Designing a nanobody against a DUF1801 domain-containing protein

The site on this DUF1801 domain-containing protein from a Microbacteriaceae bacterium mixes hydrophobic side chains with acidic residues and exposed backbone. A binder must shield the nonpolar surface from water while giving hydrogen-bond partners to any polar groups it buries. All structures and binding effects described here are computed, and none has been measured.

The target sequence is: MRKLERDEAELYFDLIPKSQAEVLLDLRARLVKLAKAEEDLIISYQLPTIRVEGKNFLAFAAWKDFYSIYLLSGRLGEFIADELTQGDLDKSTLRFAWNERVTDKTLKLLIKAKKEELAAKAR

The starting nanobody is: QVQLVESGGGLVQAGGSLRLSCAASGYTFGLDDMGWFRQAPGKEREGVAAMLDSLGQILYADSVKGRFTISRDKGKNTVYLQMDSLKPEDTATYYCAAIKAGPAFLRILQWGQGTQVTVSS

A model of the two together, with the target as the first chain:
Amino acid sequence: MRKLERDEAELYFDLIPKSQAEVLLDLRARLVKLAKAEEDLIISYQLPTIRVEGKNFLAFAAWKDFYSIYLLSGRLGEFIADELTQGDLDKSTLRFAWNERVTDKTLKLLIKAKKEELAAKAR
Amino acid sequence: QVQLVESGGGLVQAGGSLRLSCAASGYTFGLDDMGWFRQAPGKEREGVAAMLDSLGQILYADSVKGRFTISRDKGKNTVYLQMDSLKPEDTATYYCAAIKAGPAFLRILQWGQGTQVTVSS
């Protein structure tokens, strides 16, 4: 049977506070734009994942009390820890309270570090 | 191969209450997460409430929070939606679903057949 279904993320967004849905939608849009990512997200390791040039790049998630950005790297957090001005970094997971909007400065830092990491691995 | 059948819909006046039931039958192994969804004529299906036992969470759409309560009787494989203080904008076909919850997405594993709720002013 064929049926028309909504995006999995959209059905989830119906079930959370509107303010939290707005945070996640804004984050997704800014990540896609700033990283020049593919418009479609995938689910990788059960996380909504942004892809750049056919590679998994960054992921994000919503939790009860915070949202997270995942660097998808065991070492990248160490390289950027001293430059971060917001968020709670635990290895390669960066957490924010729901009322803490991640800035474009922070997103650009993550994106630049991630692009450099992937370019180094391509060698 | 689980079948989900909703019941308890009907016509009710604004301010009234209904209790929807969702009975699971067939292969019910691993039905940890369940949700209620609705679709009004000419609109897209939207989330109403979810019981995410896998994550220990219950979620409600803002429009129904405080008025609707999702609950479950695992001994009967039945999920309920208690709908109080009903409004005409709650008029829709209501569907239960078996779902798989992630940390910012819901995957629908199986839809129910739907039950109509009509709230008159």
């Amino acid at each position: 049977m064929r049926k028309l279904e909504r995006d999995e993320a959209e059905l989830y967004f119906d079930l959370i506070p509107k303010s939290q849905a707005e945070v996640l939608l804004d984050l997704r849009a800014r990540l896609v734009k700033l990283a020049k990512a593919e418009e479609d997200l995938i689910i990788s390791y059960q996380l909504p994942t942004i892809r750049v040039e056919g590679k998994n790049f960054l992921a994000f998630a919503a939790w009860k009390d915070f949202y997270s950005i995942y660097l998808l790297s065991g070492r990248l957090g160490e390289f950027i820890a001293d430059e971060l001005t917001q968020g709670d970094l635990d290895k390669s997971t960066l957490r924010f309270a729901w009322n803490e909007r991640v800035t474009d400065k922070t997103l650009k830092l993550l994106i630049k570090a991630k692009k450099e990491e992937l370019a180094a691995k391509a060698r | 191969q689980v079948q989900l059948v909703e019941s308890g819909g009907g016509l009710v006046q604004a301010g009234g209450s209904l209790r929807l039931s969702c009975a699971a039958s067939g292969y019910t192994f691993g039905l940890d997460d369940m949700g209620w969804f609705r679709q009004a004529p000419g609109k897209e299906r939207e989330g109403v409430a979810a019981m995410l036992d896998s994550l220990g969470q219950i979620l409600y759409a803002d429009s129904v929070k405080g008025r609707f309560t999702i609950s479950r009787d695992k001994g009967k494989n039945t999920v309920y939606l208690q709908m109080d203080s009903l409004k005409p904008e709650d008029t829709a076909t209501y569907y239960c679903a078996a779902i798989k919850a992630g940390p910012a997405f819901l995957r629908i594993l199986q839809w129910g057949q739907g039950t109509q709720v009509t709230v008159s002013s």

Numbering is sequential along each chain and follows no antibody scheme. The nanobody's third binding loop, CDR3, supplies most of the starting interface through Pro103, Ala104, Phe105, Leu106, Arg107 and Ile108, with help from CDR2 and the framework.

The first candidate, Leu59Pro in CDR2 with Gly102Arg in CDR3, is predicted to impair binding severely. Leu59 originally rests against the target's helical Leu15, and Gly102 only grazes target Tyr12. The candidate has no reliable bound structure, so its contacts are unknown. Proline may distort the backbone, or arginine may need room that glycine does not.

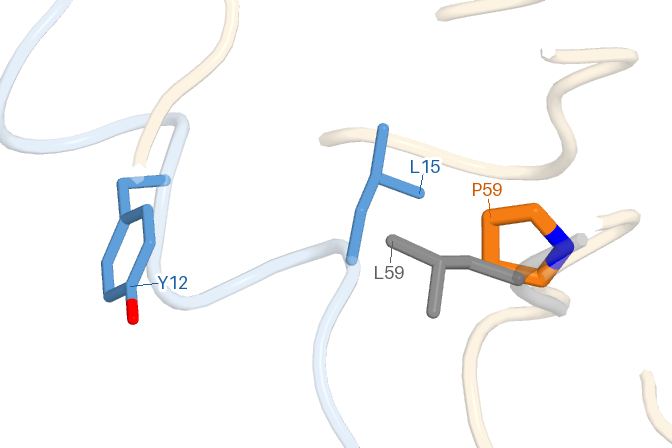
Leu59Pro is shown with the old side chain in gray, the new one in orange, and target Tyr12 and Leu15 in blue. In every panel, a dashed line is a polar contact in that particular model; the discussion ignores those that don't recur across predictions.

Ala104Pro with Phe105Pro is predicted to impair binding greatly. Before the change, Ala104 touches target Pro48 and Ala61, while Phe105 lies against target Glu8, Ile43 and Gln46. Afterward the nanobody's placement is uncertain, perhaps because consecutive prolines force CDR3 into an unsuitable shape.

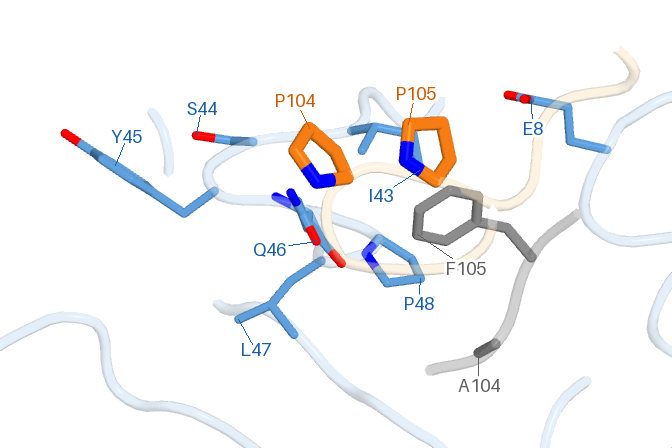
Ala104Pro and Phe105Pro are overlaid on the earlier pose, near target Glu8, Ile43, Gln46 and Pro48.

Combining Phe105Tyr and Leu106Ser is predicted to impair binding sharply. Leu106 ordinarily meets target Tyr12 and shares a backbone hydrogen bond with target Glu8. No dependable complex emerges for the candidate. Both substitutions add hydroxyl groups, which may be costly to bury, and serine also gives up nonpolar surface.

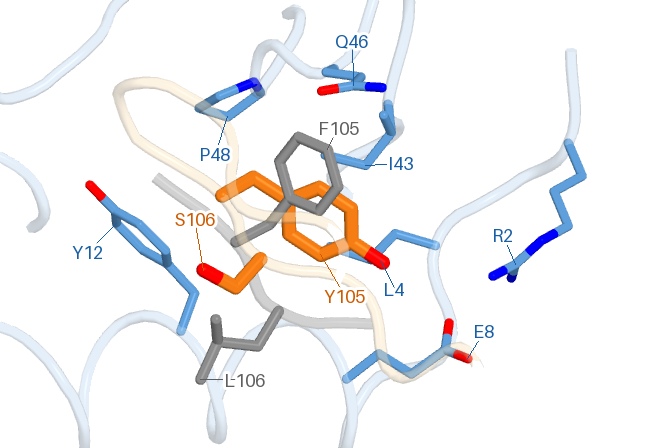
Phe105Tyr and Leu106Ser appear with target Glu8, Tyr12, Ile43 and Gln46.

With Leu59Pro and Leu106Tyr, the prediction is greatly impaired binding. The two leucines cover target Leu15 and Tyr12, neighbors on one helix face, but their replacements cannot be located reliably. Proline is a suspect in both candidates that contain Leu59Pro, although neither isolates it.

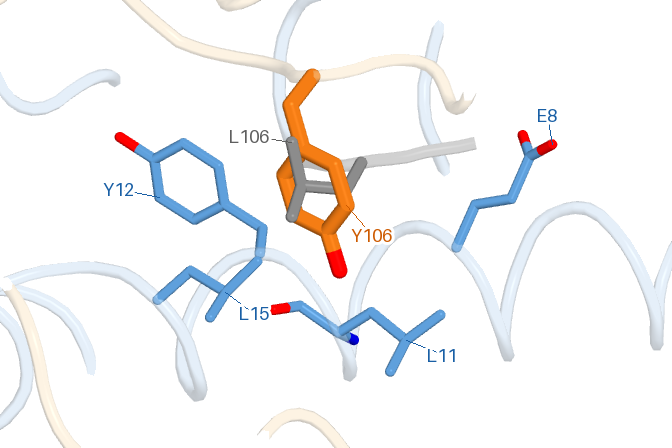
Leu106Tyr is drawn beside target Glu8, Leu11, Tyr12 and Leu15.

Leu59Phe plus Phe105Ile is predicted to impair binding heavily. The contacts at stake are with target Leu15 and the patch around target Ile43, and no clear binding mode remains. Both positions stay hydrophobic, which suggests that shape matters too.

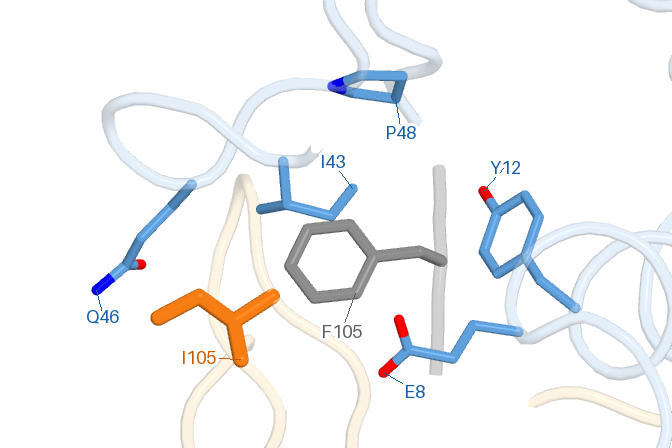
Phe105Ile is superimposed on the earlier pose, with target Glu8, Ile43 and Gln46.

Next come Phe105Leu and Arg107Ala, a pair predicted to impair binding severely. Both original side chains lean on target Glu8. Shortening them and removing a positive charge near that acid may explain why the nanobody can no longer be placed with confidence.

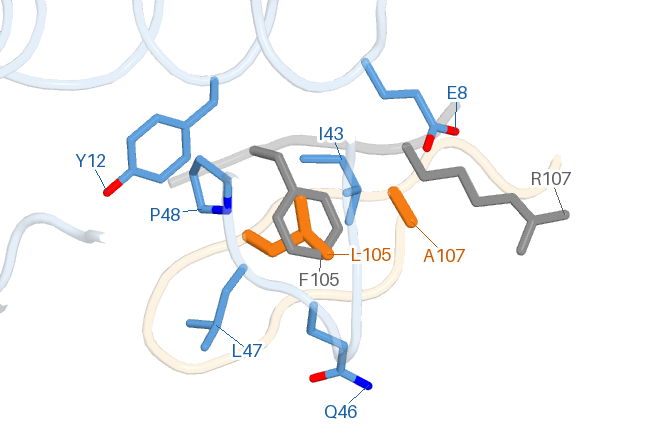
Phe105Leu and Arg107Ala are shown with target Glu8, Tyr12, Ile43 and Gln46.

Ala104Phe with Leu106Ile is predicted to improve binding. Where alanine reaches only target Pro48 and Ala61, the phenyl ring meets target Leu4, Phe13, Leu24, Arg28, Leu41, Pro48 and Phe60. It appears to fill a largely hydrophobic pocket between helices and strands. Ile106 keeps the backbone bond to target Glu8 and the contact with Tyr12, and adds target Leu11 and Leu15. Either substitution could help by burying more nonpolar surface, and both carry forward in the best design so far.

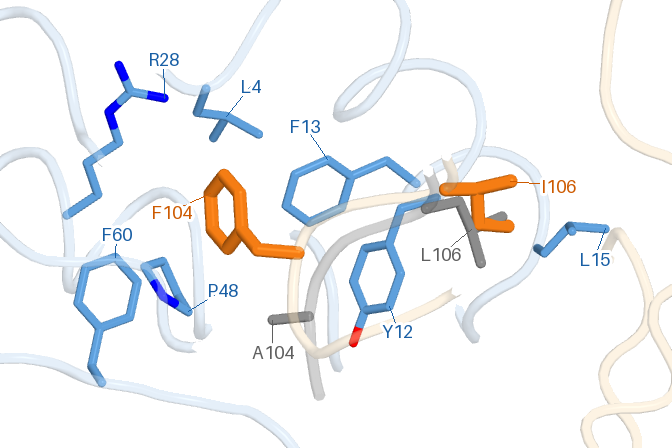
Ala104Phe and Leu106Ile appear among target Tyr12, Phe13, Leu15, Pro48 and Phe60.

On this background, Ala50Leu in CDR2 with Phe104Val is predicted to impair binding greatly. Ala50 only brushes target Leu15, whereas Phe104 occupies the pocket. The candidate yields no trustworthy complex. Valine has less reach than the ring, but the still smaller alanine supports a modelled interface in the starting design, so valine's branching or crowding by Leu50 may contribute.

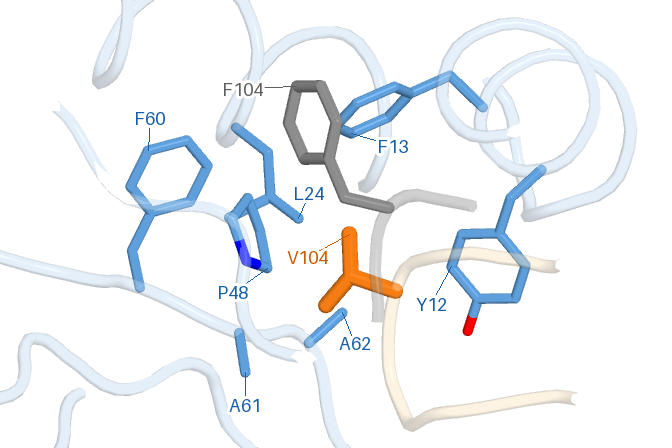
Phe104Val is drawn with target Phe13, Leu24, Pro48 and Phe60.

Together, Ile106Leu and Arg107Trp are predicted to impair binding sharply. Ile106 covers the target helix, and Arg107 forms a salt bridge with target Glu8 despite the like charge of target Arg2 nearby. The new contacts are unresolved. Since Leu106 is tolerated in the starting design, suspicion falls more on the bulky, uncharged tryptophan.

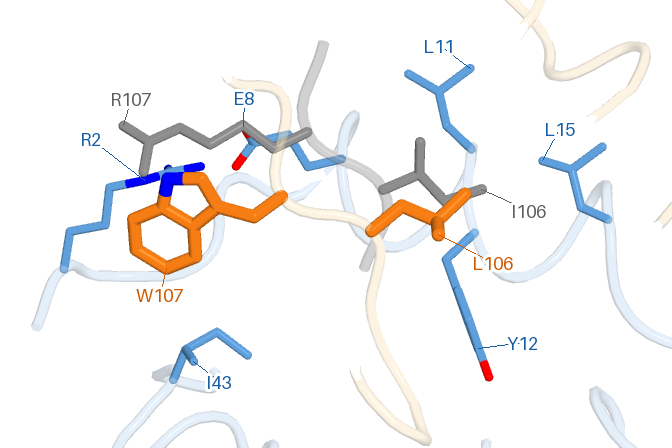
Ile106Leu and Arg107Trp are shown near target Arg2, Glu8, Leu11, Tyr12 and Leu15.

For Phe104Arg with Phe105Tyr, binding is predicted to be severely impaired. The original rings engage the pocket and target Ile43 and Gln46, and no convincing arrangement replaces theirs. Burying a positive charge among hydrophobic residues, close to target Arg28, is probably expensive.

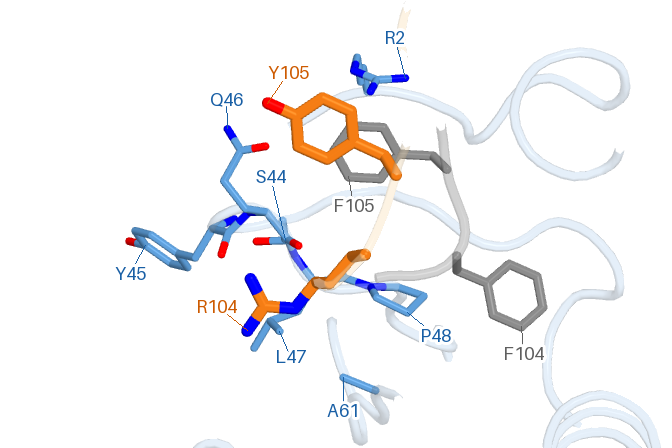
Phe104Arg and Phe105Tyr are laid onto the earlier pose, beside target Arg2, Gln46, Pro48 and Ala61.

Ala50Gly and Ile108Glu are jointly predicted to impair binding by a wide margin, leaving the bound geometry uncertain. Glycine removes the methyl group near target Leu15, and glutamate puts a charge where Ile108 covers target Leu11. That nonpolar spot on an otherwise acidic helix plausibly disfavors a carboxylate.

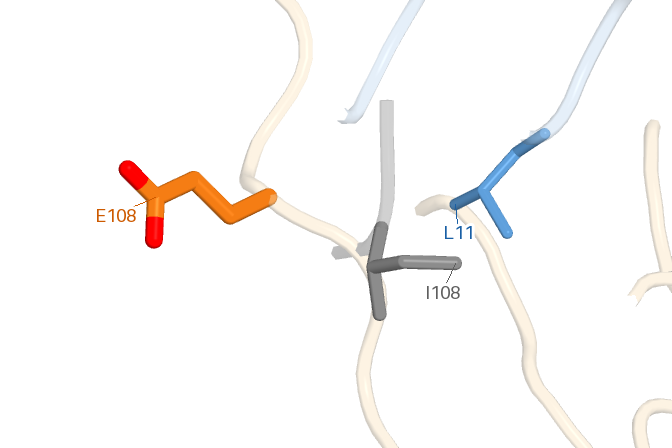
Ile108Glu is overlaid on the earlier pose, next to target Leu11.

Pairing Phe104Glu with Phe105Leu is predicted to impair binding heavily. Both the pocket ring and the ring against target Ile43 and Gln46 disappear, and the nanobody finds no well-defined position. Stripping water from glutamate to enter the pocket is a likely penalty.

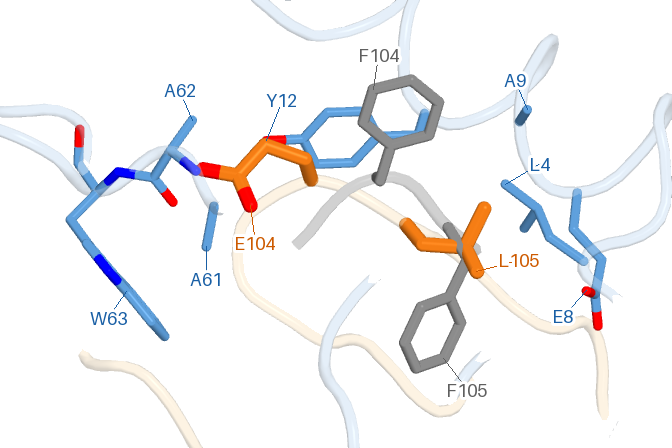
Phe104Glu and Phe105Leu are superimposed on the earlier pose, with target Leu4, Glu8, Tyr12 and Trp63.

Phe104Leu with Ile106Val is predicted to impair binding, though less drastically. Leu104 still reaches target Phe13, Leu24, Pro48 and Phe60 and gains Tyr12, but loses Leu4, Arg28 and Leu41. Val106 retains the backbone bond while releasing target Leu11 and Leu15, and the binder's Phe105 loses target Gln46. Smaller hydrophobic side chains seem to preserve the arrangement but fill it less completely.

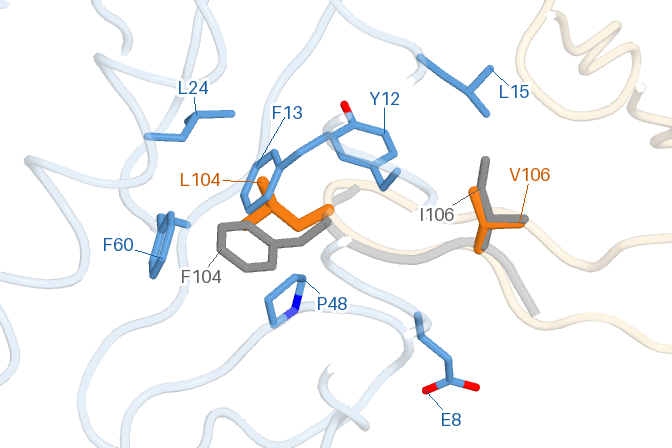
Phe104Leu and Ile106Val appear with target Tyr12, Phe13, Leu15, Leu24 and Phe60.

The combination of Phe104Tyr and Phe105Trp is predicted to improve binding greatly. Tyr104 stays in the pocket, exchanging target Arg28 and Leu41 for Ala9, with no evident hydrogen bond to the target. Trp105 keeps target Ile43 and Gln46, adds Leu4 and Glu8, and hydrogen-bonds to the Gln46 backbone. Its indole offers a broader face than phenylalanine and an NH donor. The binder's Pro103 also regains a backbone bond with target Ala62, while Ile106 loses target Leu15. The benefit cannot be divided between the substitutions, and both enter the best design so far.

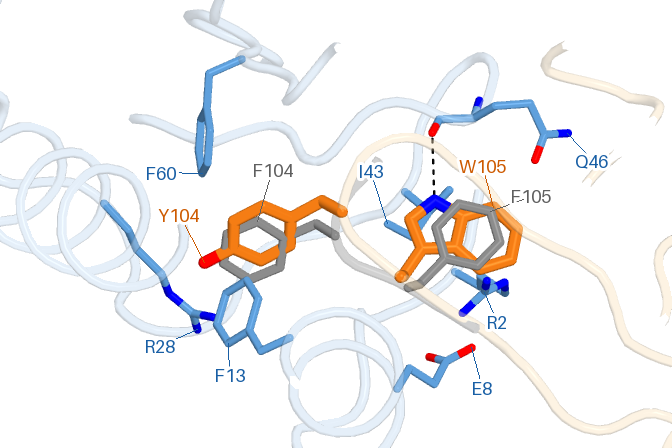
Phe104Tyr and Phe105Trp are drawn among target Glu8, Phe13, Ile43, Gln46 and Phe60.

Tyr104Gly with Trp105Tyr is predicted to impair binding severely. Glycine vacates the pocket and merely skims target Tyr12, Pro48 and Ala62. Tyr105 touches target Leu4, Ile43, Gln46 and Pro48, but lacks tryptophan's Glu8 contact and hydrogen bond. Lost packing and a more flexible loop are plausible causes.

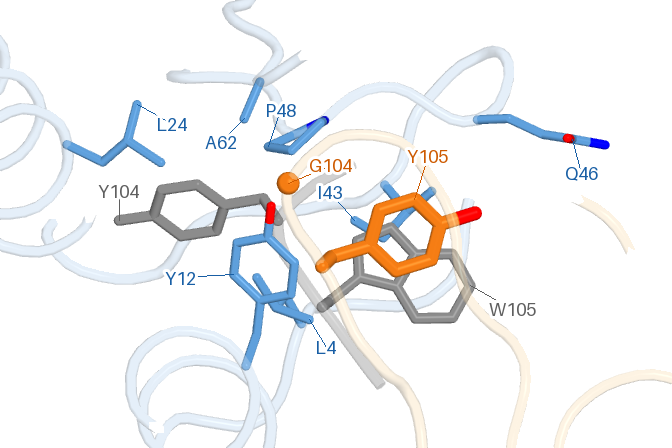
Tyr104Gly and Trp105Tyr are shown with target Leu4, Tyr12, Ile43, Gln46 and Pro48.

The best design overall carries Ala104Tyr, Phe105Trp and Leu106Ile, and is predicted to bind far better than the start.

Its sequence is: QVQLVESGGGLVQAGGSLRLSCAASGYTFGLDDMGWFRQAPGKEREGVAAMLDSLGQILYADSVKGRFTISRDKGKNTVYLQMDSLKPEDTATYYCAAIKAGPYWIRILQWGQGTQVTVSS

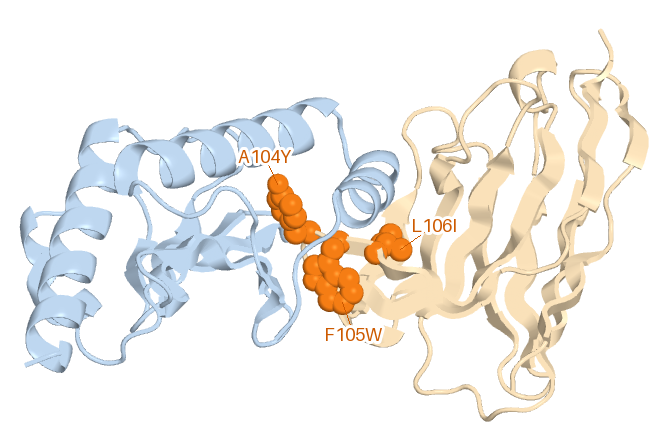
The final complex is shown with the target in pale blue, the binder in pale orange, and side chains that differ from the start as orange spheres.

The predictions favor an interface carried by CDR3: an aromatic ring at 104 in the pocket lined by target Phe13, Leu24 and Phe60, tryptophan at 105 against target Ile43 and Gln46, and isoleucine at 106 along the helix. Backbone bonds from Pro103 to target Ala62 and from Ile106 to target Glu8 flank these rings. In support, the binder's hydrophobic Phe37 and Ile108 cover target Leu11, Leu59 covers target Leu15, and Arg107 rests on target Glu8.

Because every candidate changes two residues, warnings about single positions remain inferences. Within that limit, the predictions favor avoiding charged or small side chains at 104, aliphatic residues or tyrosine at 105, polar replacements at 106 and 108, removal of Arg107, and new prolines at the interface.